The target is an alpha/beta hydrolase from an unclassified member of the Flavobacteriaceae, and the chain shown may be one domain of a longer protein. Alpha/beta hydrolases are a large family of enzymes sharing a common fold.

Target sequence: MPGMGASSKIFEYLKFPAQYEIVHLSWFPPFKNELLSSYAKRMSMLVKHTNPILIGVSFGGILVQEMTRYIECRKVIIISSVKSRNELPRIMKISGSLGLHRLIPSFLIKNIKSLVLLFYGSKMKKKFLLYEKYFTVRDPEYIFWAINSIINWQGIEAQKDPIHIHGSIDRIFKINRIKDPYIKINGDHAIILTRHEWFNDFLSQKI

The site is a mostly greasy patch with charged edges. One loop supplies Trp27, Phe28, Pro29, Pro30, Phe31 and Lys32. A neighbouring helix adds Arg42 and Leu46, and a second region adds Thr136, Val137 and Asp139 from a loop and Glu141 and Tyr142 from a helix. The binder is a nanobody, a single antibody domain that grips mainly through three loops, CDR1, CDR2 and CDR3. Both chains are numbered sequentially, so binder positions may differ from standard antibody schemes.

Starting binder sequence: DVQLVESGGGLVQPGGSLRLSCAASESGKRVAWSAWYRQGPGEQRELVAVIYRGDGIEYADSVKGRFTISRDNAKNMVYLLMSNLRPEDTAVYYCNRSMPGPWGQGTQVTVSS

Computed backbone of the complex, before any changes:
Amino acid sequence: MPGMGASSKIFEYLKFPAQYEIVHLSWFPPFKNELLSSYAKRMSMLVKHTNPILIGVSFGGILVQEMTRYIECRKVIIISSVKSRNELPRIMKISGSLGLHRLIPSFLIKNIKSLVLLFYGSKMKKKFLLYEKYFTVRDPEYIFWAINSIINWQGIEAQKDPIHIHGSIDRIFKINRIKDPYIKINGDHAIILTRHEWFNDFLSQKI
Amino acid sequence: DVQLVESGGGLVQPGGSLRLSCAASESGKRVAWSAWYRQGPGEQRELVAVIYRGDGIEYADSVKGRFTISRDNAKNMVYLLMSNLRPEDTAVYYCNRSMPGPWGQGTQVTVSS
Repeated sequence: MPGMGASSKIFEYLKFPAQYEIVHLSWFPPFKNELLSSYAKRMSMLVKHTNPILIGVSFGGILVQEMTRYIECRKVIIISSVKSRNELPRIMKISGSLGLHRLIPSFLIKNIKSLVLLFYGSKMKKKFLLYEKYFTVRDPEYIFWAINSIINWQGIEAQKDPIHIHGSIDRIFKINRIKDPYIKINGDHAIILTRHEWFNDFLSQKI
Repeated sequence: DVQLVESGGGLVQPGGSLRLSCAASESGKRVAWSAWYRQGPGEQRELVAVIYRGDGIEYADSVKGRFTISRDNAKNMVYLLMSNLRPEDTAVYYCNRSMPGPWGQGTQVTVSS
């Protein structure tokens, strides 16, 4: 499951062991004011295999954790993601509590490149251009729903112990907020693309 | 690149029925989902119904049990059968299969006595 606004193309460099059937999940439209748990239930209905391994990147990592409410999984792997509300950046938690994300003009949402530059400055511009190749799902209603869902995510109470892989210099979800155990590798938020050789080695050995 | 053309709207009395059609300019393409949206006066566009590649179907709660989404892959057509129409169903209806997709002109549905 890709992150916010991404297509399954972000997984294009991954090579999975031959015994697995690979099913790429893609973002479909949310209903008006749909709760993330309701959306996760709808996504879960597209999973036909019993006892699957769920893999999610960024917001896709939050979504696959929510999906464990509805399906039994063999493993949950989250990449560049968070496991609880306490791992969310403080500014996201404050913005959600005050409802400030609801004041974002729709034209800024339609141009996610400008939104990223507004929050992270010009240093992210080169990396954002790489993300722009893979960030093809930019519908304003979807993006607003996704931002709202991340900012207001409370975590899940279900006892899932996800395998968490995270970049050491991730500027979206900084490692100083990651409370629970995780696998740290060198890289930023885009480790699924920039560290794909590490992931291919990991997947061949860790299933 | 794919053009979507909505049709089948019109004026109908409460309790009436309409069938909306969505024609795609390209044939034979398999998409992950197709959907109908609507936009009422002064409102944001909202999802009404979605049909997935595997023939899974979901509806907004406001139309569940009254509306039926379907498709004909051979004709590149997606349909919305609207039954038991209410004044609150008055909107411009759009079909789409991408986020963002190009939006067509839509088709007006007006439910009035």

Every structure and every verdict on binding here is computed; nothing has been measured.

In the starting model, binder Trp33 in CDR1 lies against target Phe28 and Pro29. In CDR2, Tyr52 covers Phe28 and Leu46 and hydrogen-bonds to Arg42, while Glu58 sits against Phe31 and Arg42. In CDR3, Met99 reaches Trp27, Phe28, Pro29, Val137, Asp139 and Tyr142, and its backbone hydrogen-bonds to the backbone of Arg138; Pro100 rests on Arg138 and Asp139. The framework residues Tyr37, Glu46, Leu47 and Ala60 touch the loop from Pro29 to Lys32. This design is the first running best.

The first candidate carries V50G + Y52W, both in CDR2. Val50 only grazes target Phe31 and Arg42, whereas Tyr52 contacts Phe28 and Leu46 and hydrogen-bonds to Arg42. In this model, V50G + Y52W appears to leave the binder much worse at binding the target, so the running best is unchanged. The predicted complex no longer settles into a dependable arrangement, so no new contacts can be read for either residue. One possible reason is that glycine removes the side chain at position 50 while tryptophan adds bulk at position 52, but the two effects cannot be separated.

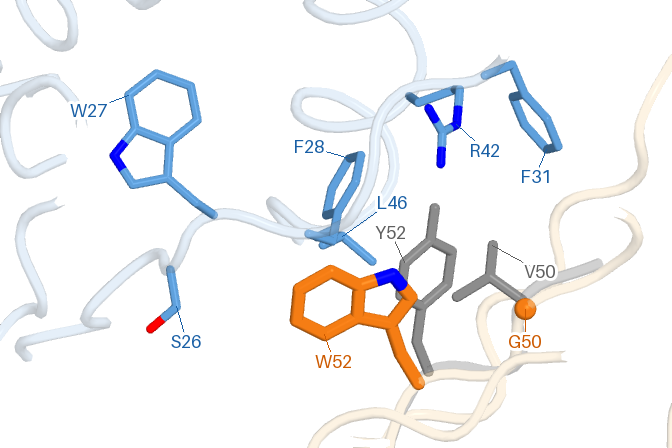
Close-up of V50G + Y52W near target Phe28, Phe31, Arg42 and Leu46, with the old side chains in gray, the new ones in orange and the target's residues in blue. Each close-up shows one of several predicted models, with close polar atoms joined by dashes; the description keeps to bonds found in a majority of the models.

The next candidate pairs W33F in CDR1 with M99W in CDR3. Trp33 covers target Phe28 and Pro29; Met99 spans Trp27 to Tyr142 and holds the backbone hydrogen bond to Arg138. Adding W33F + M99W to the binder should make binding weaker, by this prediction, and the running best stays. Phe33 keeps both of its neighbours and Trp99 keeps all the side-chain packing of Met99, but the backbone bond to Arg138 is gone, as is the contact between Pro100 and Arg138. Binder Gln44 newly touches Glu141. The lost backbone bond may contribute to the weaker prediction.

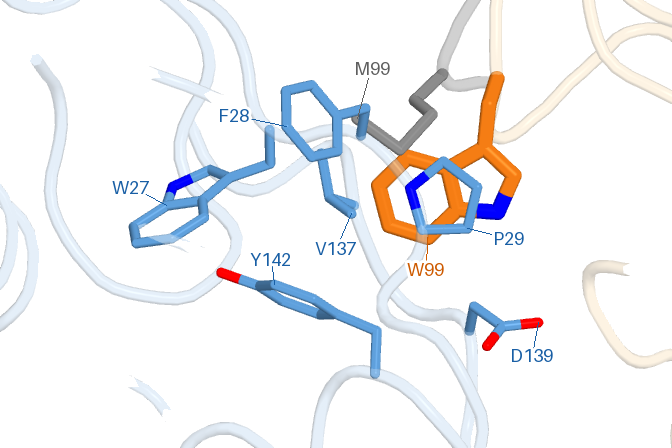
Close-up of M99W beside target Trp27, Phe28, Pro29, Val137, Asp139 and Tyr142.

W33L + E58D follows, again with Trp33 on target Phe28 and Pro29, and with Glu58 of CDR2 against Phe31 and Arg42. Variant W33L + E58D is annotated as affinity-lowering, a prediction that leaves the running best in place. Leu33 and Asp58 each keep the same target neighbours as the residues they replace. Elsewhere, Met99 loses Asp139 and Pro100 loses Arg138. Leucine is smaller than tryptophan and not aromatic, so it probably covers the greasy surface less well, though the shorter acid at position 58 could also matter.

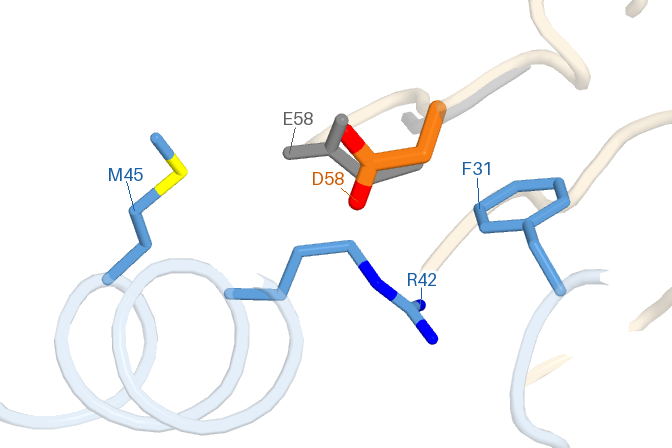
Close-up of E58D near target Phe31, Arg42 and Met45.

The next candidate combines A35P in CDR1 with Y59F in CDR2. Ala35 has no lasting contact with the target, and Tyr59 merely skims Phe31. In this model, A35P + Y59F appears to leave the binder much worse at binding the target, and the running best is kept. The predicted pose is too uncertain to assign new contacts. Proline restricts the backbone, so A35P may disturb the loop's shape, but the pair does not show which replacement is responsible.

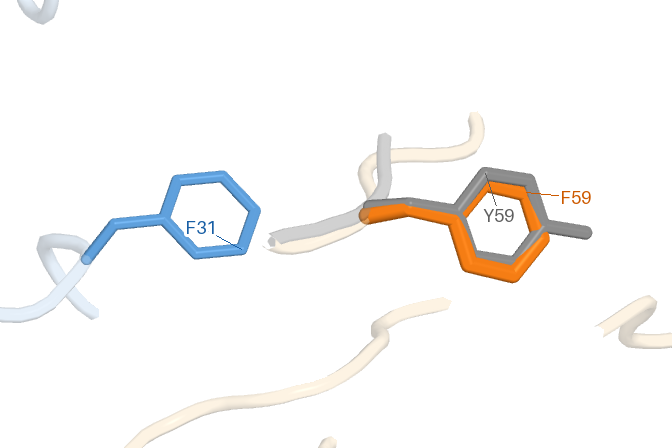
Close-up of Y59F near target Phe31.

E58N + M99F joins a CDR2 replacement to one in CDR3. Glu58 lies on target Phe31 and Arg42, and Met99 has its broad contact from Trp27 to Tyr142 plus the backbone bond to Arg138. Adding E58N + M99F to the binder should make binding tighter, according to the prediction, and this candidate becomes the running best, with Asn58 and Phe99 carried forward. Asn58 keeps both neighbours. Phe99 still covers Phe28, Pro29, Val137, Asp139 and Tyr142, but gives up Trp27 and the backbone bond; Pro100 leaves Arg138, and Tyr52 gains Met45. Phenylalanine's aromatic ring may suit this greasy patch, but the gain belongs to the pair as tested.

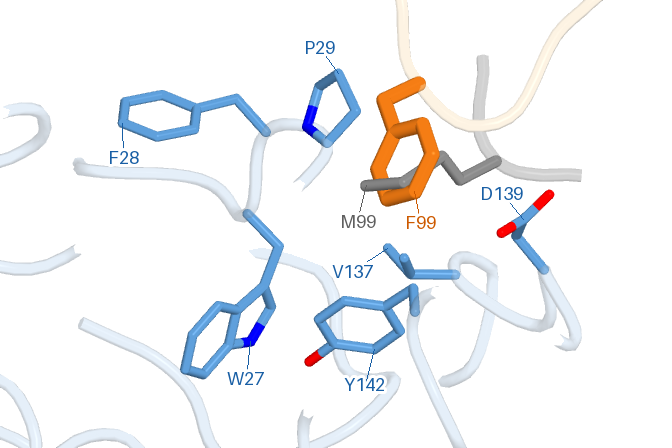
Close-up of M99F beside target Trp27, Phe28, Pro29, Val137, Asp139 and Tyr142.

On this new background comes W33F + Y52F. Trp33 still covers target Phe28 and Pro29, while Tyr52 now contacts Arg42, Met45 and Leu46 and hydrogen-bonds to Arg42. Variant W33F + Y52F is annotated as affinity-lowering, again as a prediction, and the running best remains. Phe33 holds the same neighbours. Phe52, lacking the hydroxyl, loses the bond to Arg42 and moves onto Phe28 and Leu46. Asn58 picks up a hydrogen bond to Arg42, and Pro100 touches Thr136. Those gains evidently do not offset the cost in the model, and the smaller ring at position 33 is one plausible source of it.

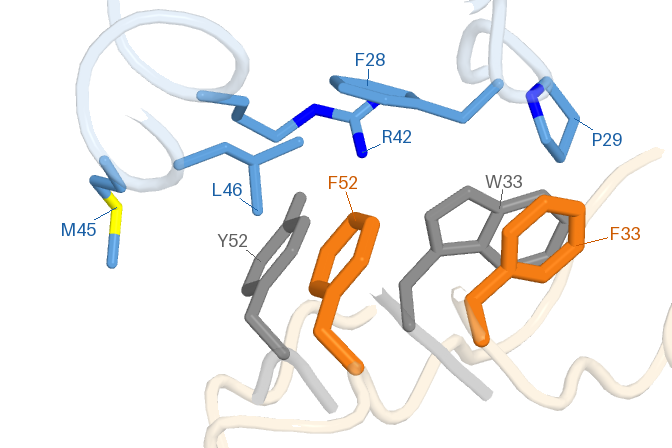
Close-up of W33F + Y52F near target Phe28, Pro29, Arg42, Met45 and Leu46.

W33Y + G54D changes CDR1 and CDR2 together. Trp33 lies on target Phe28 and Pro29, and Gly54 just grazes Lys48. In this model, W33Y + G54D appears to leave the binder worse at binding the target, so the running best holds. Tyr33 retains Phe28 but loses Pro29. Asp54 does form a salt bridge with Lys48, as opposite charges would suggest. That added attraction at the edge apparently fails to compensate for whatever the pair costs, which may include the reduced cover at position 33.

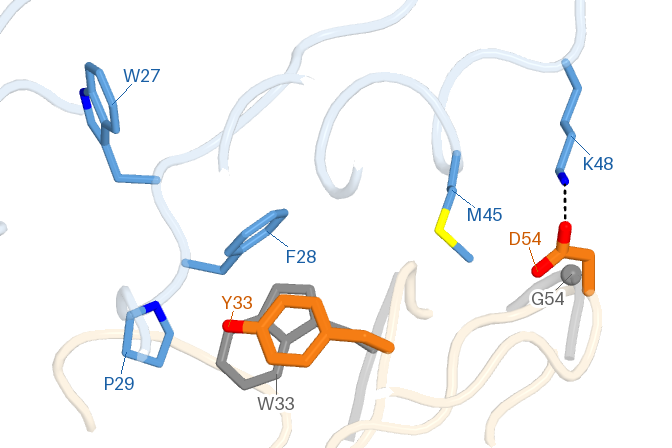
Close-up of W33Y + G54D near target Trp27, Phe28, Pro29, Met45 and Lys48.

The following candidate is W33F + R53S. Trp33 has its usual place on target Phe28 and Pro29, and Arg53 in CDR2 lightly meets Lys48. Adding W33F + R53S to the binder should make binding weaker, in the model's estimate, and the running best is retained. Phe33 keeps both contacts, Ser53 has no steady one, and Pro100 gains Thr136. Removing a positive charge from beside a lysine would be expected to ease repulsion, so the contacts at position 53 do not explain the result; the smaller ring at position 33 may.

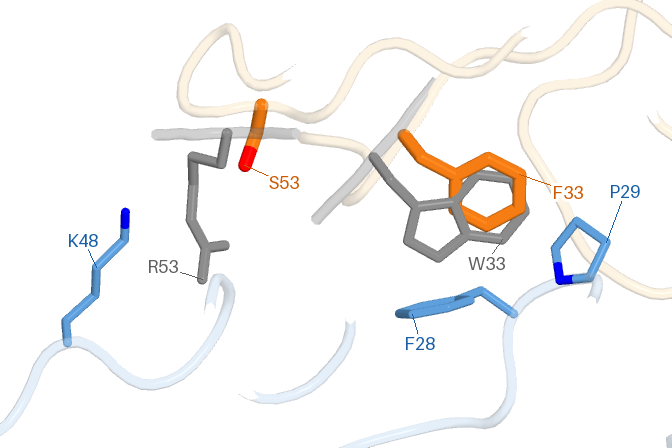
Close-up of W33F + R53S near target Phe28, Pro29 and Lys48.

A32K + W33F places both replacements in CDR1. Ala32 makes slight contact with target Leu46, next to Trp33 on Phe28 and Pro29. Variant A32K + W33F is annotated as affinity-lowering by the prediction, and the running best does not change. The Lys32 side chain hydrogen-bonds to the backbone of His24, a new link, and Phe33 stays on the same two residues. A single polar bond at the margin seems not to make up for the pair's cost, though the contacts do not show where that cost arises.

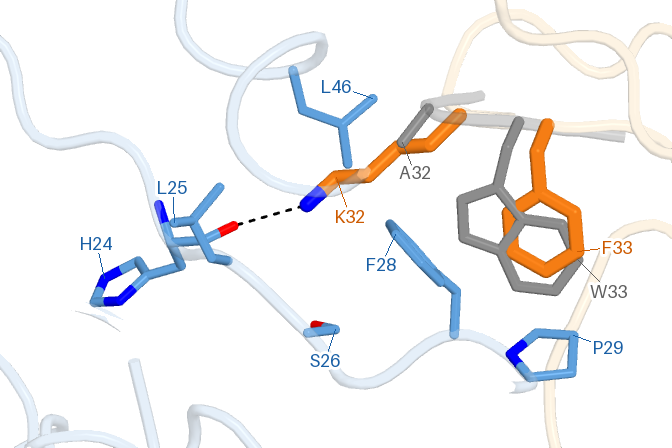
Close-up of A32K + W33F near target His24, Phe28, Pro29 and Leu46.

Y59F + F99W is next. Tyr59 skims target Phe31, and Phe99 covers Phe28, Pro29, Val137, Asp139 and Tyr142. In this model, Y59F + F99W appears to leave the binder worse at binding the target, and the running best stays. Phe59 touches Phe31 as lightly as before. Trp99 keeps every neighbour of Phe99 and adds Trp27, so the contact list alone does not account for the drop. The larger double ring may fit less comfortably, but that is only an inference.

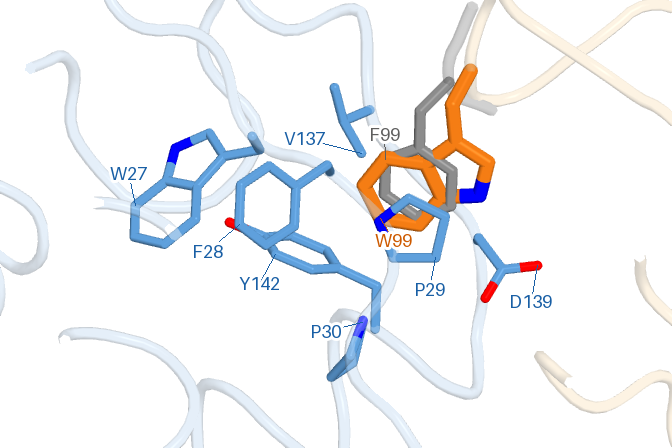
Close-up of F99W beside target Trp27, Phe28, Pro29, Pro30, Val137, Asp139 and Tyr142.

V50A + F99H trims CDR2 and alters CDR3. Val50 has a marginal contact with target Phe31 and Arg42, while Phe99 sits on Phe28, Pro29, Val137, Asp139 and Tyr142. Adding V50A + F99H to the binder should make binding much weaker, by prediction, so the running best is unchanged. No trustworthy pose emerges, and the new contacts are therefore unknown. Histidine is more polar than phenylalanine and probably suits a greasy patch less well, though the smaller residue at position 50 may share the blame.

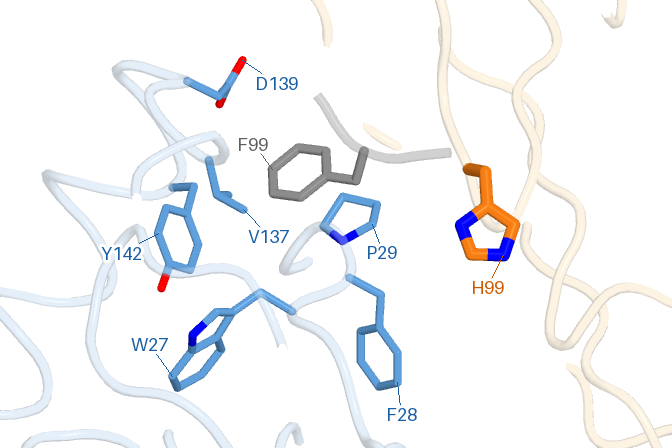
Close-up of F99H beside target Trp27, Phe28, Pro29, Val137, Asp139 and Tyr142.

G56A + F99W returns to tryptophan in CDR3 with a different partner. Gly56 in CDR2 lightly touches target Met45, and Phe99 has the same five neighbours as before. Variant G56A + F99W is annotated as affinity-lowering, a modelled verdict, and the running best is kept. Ala56 still makes only a slight contact with Met45, and Trp99 again adds Trp27 while keeping the rest. Extra size at position 99 again brings more contact without a better prediction, although neither test isolates it.

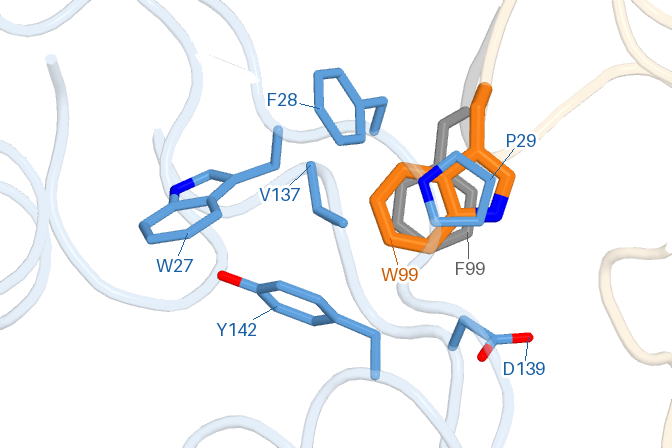
Close-up of F99W, here paired with G56A, beside target Trp27, Phe28, Pro29, Val137, Asp139 and Tyr142.

Y52I + Y59M replaces two tyrosines in CDR2. Tyr52 contacts target Arg42, Met45 and Leu46 and hydrogen-bonds to Arg42; Tyr59 skims Phe31. In this model, Y52I + Y59M appears to leave the binder worse at binding the target, and the running best remains. Ile52 keeps all three neighbours but cannot make the side-chain hydrogen bond, and Met59 still only skims Phe31. Binder Arg53 gains contact with Lys48, which has the same charge. Loss of both the ring and the hydroxyl at position 52 may be behind the weaker prediction.

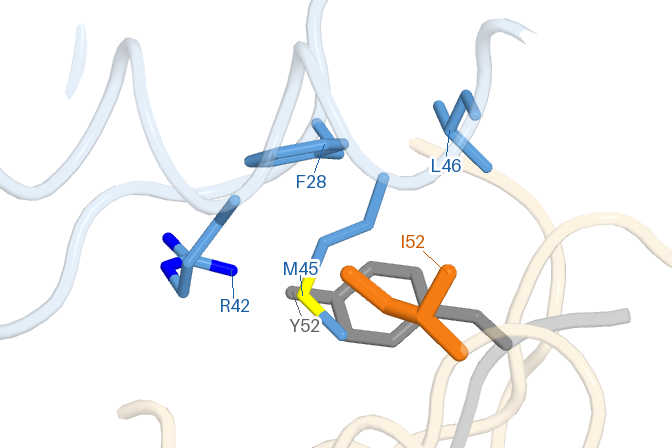
Close-up of Y52I near target Phe28, Arg42, Met45 and Leu46.

The next candidate is Y52F + S98D. Tyr52 has the contacts just described, including its bond to target Arg42, and Ser98 in CDR3 has no steady target contact. Adding Y52F + S98D to the binder should make binding tighter, the model predicts, and the pair is carried forward in a new running best. Phe52 gives up Arg42 and Met45 and settles on Phe28 and Leu46, while Asn58 takes up a hydrogen bond to Arg42. The Trp33 side chain now hydrogen-bonds to the backbone of Trp27, and Glu46 regains Lys32; Pro100 loses Val137. Asp98 still touches nothing steadily, so its part is unexplained. A likely benefit is that the greasy ring faces greasy residues while Asn58 serves the charged arginine.

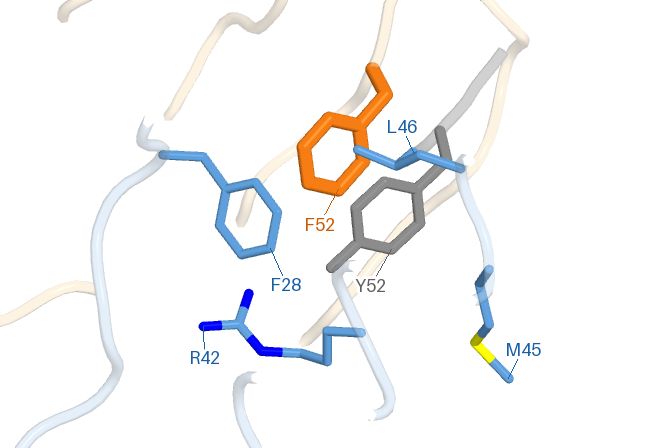
Close-up of Y52F near target Phe28, Arg42, Met45 and Leu46.

V50Y + F52Y then enlarges one CDR2 residue and restores tyrosine at another. Val50 now only brushes target Arg42, and Phe52 lies on Phe28 and Leu46. Variant V50Y + F52Y is annotated as strongly affinity-lowering by the prediction, and the running best stands. The modelled complex loses its definition, leaving no reliable new contacts. Tyrosine is far bulkier than valine, so crowding at position 50 is a reasonable suspicion, but not one the pair can prove.

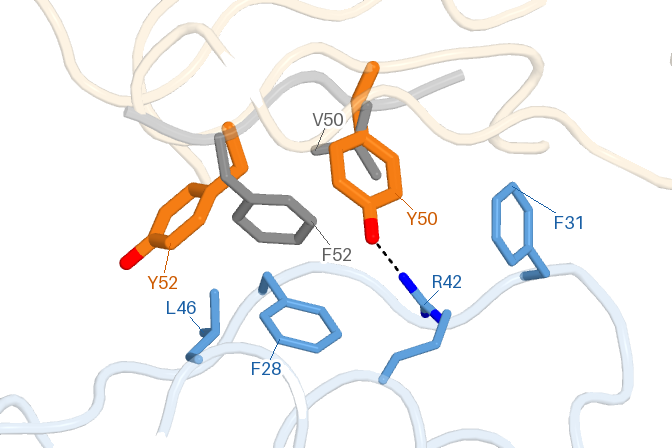
Close-up of V50Y + F52Y near target Phe28, Phe31, Arg42 and Leu46.

V50F + F52Y keeps the second replacement and changes the first. The old residues are the same: Val50 beside Arg42, Phe52 on target Phe28 and Leu46. In this model, V50F + F52Y appears to leave the binder much worse at binding the target, so the running best is retained. Here the new contacts can be read. Phe50 reaches Phe28 and Pro29, but Tyr52 keeps only Leu46, Trp33 loses its bond to the backbone of Trp27, and Glu46 loses Lys32. The large ring at position 50 may displace better-placed neighbours.

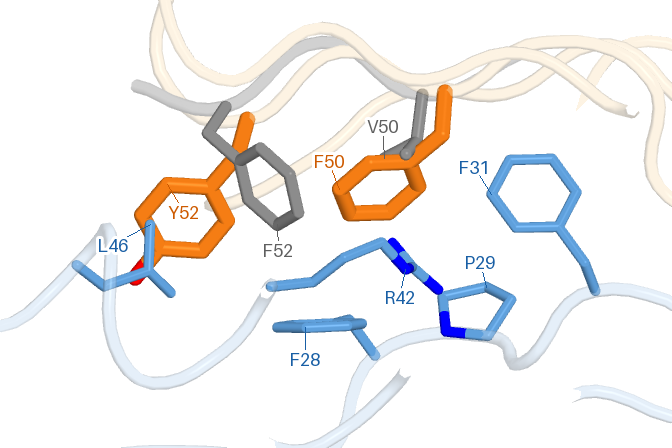
Close-up of V50F + F52Y near target Phe28, Pro29, Phe31, Arg42 and Leu46.

V50L + F52N tests a milder enlargement beside a polar residue. Val50 again brushes target Arg42, and Phe52 covers Phe28 and Leu46. Adding V50L + F52N to the binder should make binding weaker, as predicted, and the running best does not move. Leu50 reaches Phe28 and Pro29, Asn52 holds only Leu46, and Glu46 loses Lys32. Asparagine is small and polar, so it probably makes a poor substitute for phenylalanine against these greasy residues.

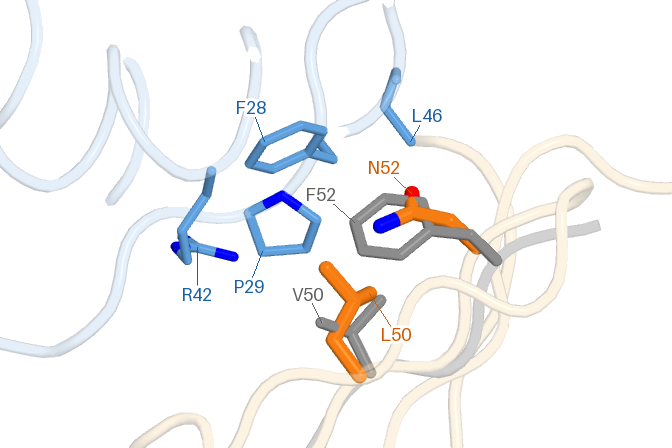
Close-up of V50L + F52N near target Phe28, Pro29, Arg42 and Leu46.

W33Y + Y59K pairs CDR1 with CDR2. Trp33 covers target Phe28 and Pro29 and its side chain hydrogen-bonds to the backbone of Trp27; Tyr59 skims Phe31. Variant W33Y + Y59K is annotated as strongly affinity-lowering, once more a prediction, and the running best is unchanged. Tyr33 keeps Phe28 and Pro29 but not the bond to Trp27, and Lys59 still only skims Phe31. The lost bond may contribute, as may a charged lysine beside a greasy phenylalanine.

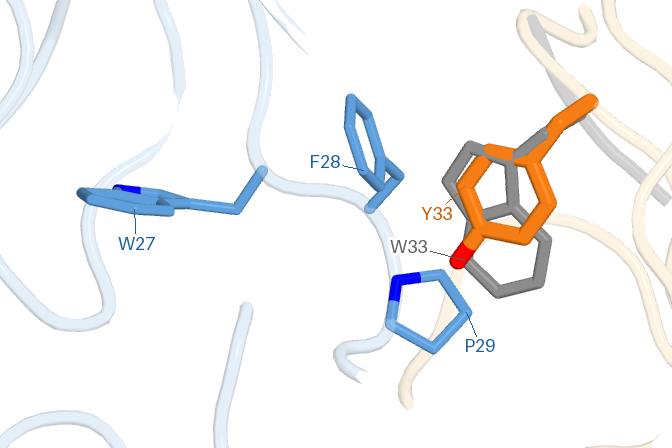
Close-up of W33Y near target Trp27, Phe28 and Pro29.

The overall best is therefore the starting nanobody with Y52F + E58N + S98D + M99F, predicted to bind much better than the start.

Final binder sequence: DVQLVESGGGLVQPGGSLRLSCAASESGKRVAWSAWYRQGPGEQRELVAVIFRGDGINYADSVKGRFTISRDNAKNMVYLLMSNLRPEDTAVYYCNRDFPGPWGQGTQVTVSS

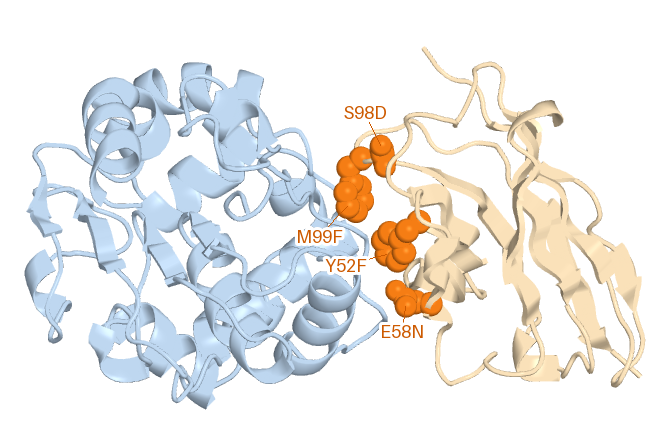
The whole final complex, with the target in pale blue, the binder in pale orange and the side chains that differ from the start as orange spheres.

For this target, the predictions favor a binder that lays aromatic side chains over the greasy loop and keeps polar groups for its edges. Position 33 favors tryptophan: phenylalanine, leucine and tyrosine all appear only in weaker candidates, though always with a partner replacement. Position 99 favors phenylalanine, which covers Phe28, Pro29, Val137 and Asp139; tryptophan and histidine fare worse in their pairs. Position 52 favors phenylalanine on Phe28 and Leu46 when Trp33 is kept, with Asn58 bonding to Arg42. Tyrosine served earlier backgrounds, but its return came only alongside a larger residue at position 50.

Position 50 favors the modest bulk of valine, since smaller and larger residues alike accompany weaker predictions. Position 59 is best left as tyrosine on present evidence, and proline at position 35 looks risky. New polar or charged contacts with His24 or Lys48 do not rescue the candidates that contain them, so a longer contact list is no guarantee of a better prediction. Framework residues Tyr37, Glu46, Leu47 and Ala60 also support the modelled interface, but no replacement tests them. The benefit of Asp98 remains unexplained, and because every candidate changes two residues at once, each of these preferences is a lead to test singly.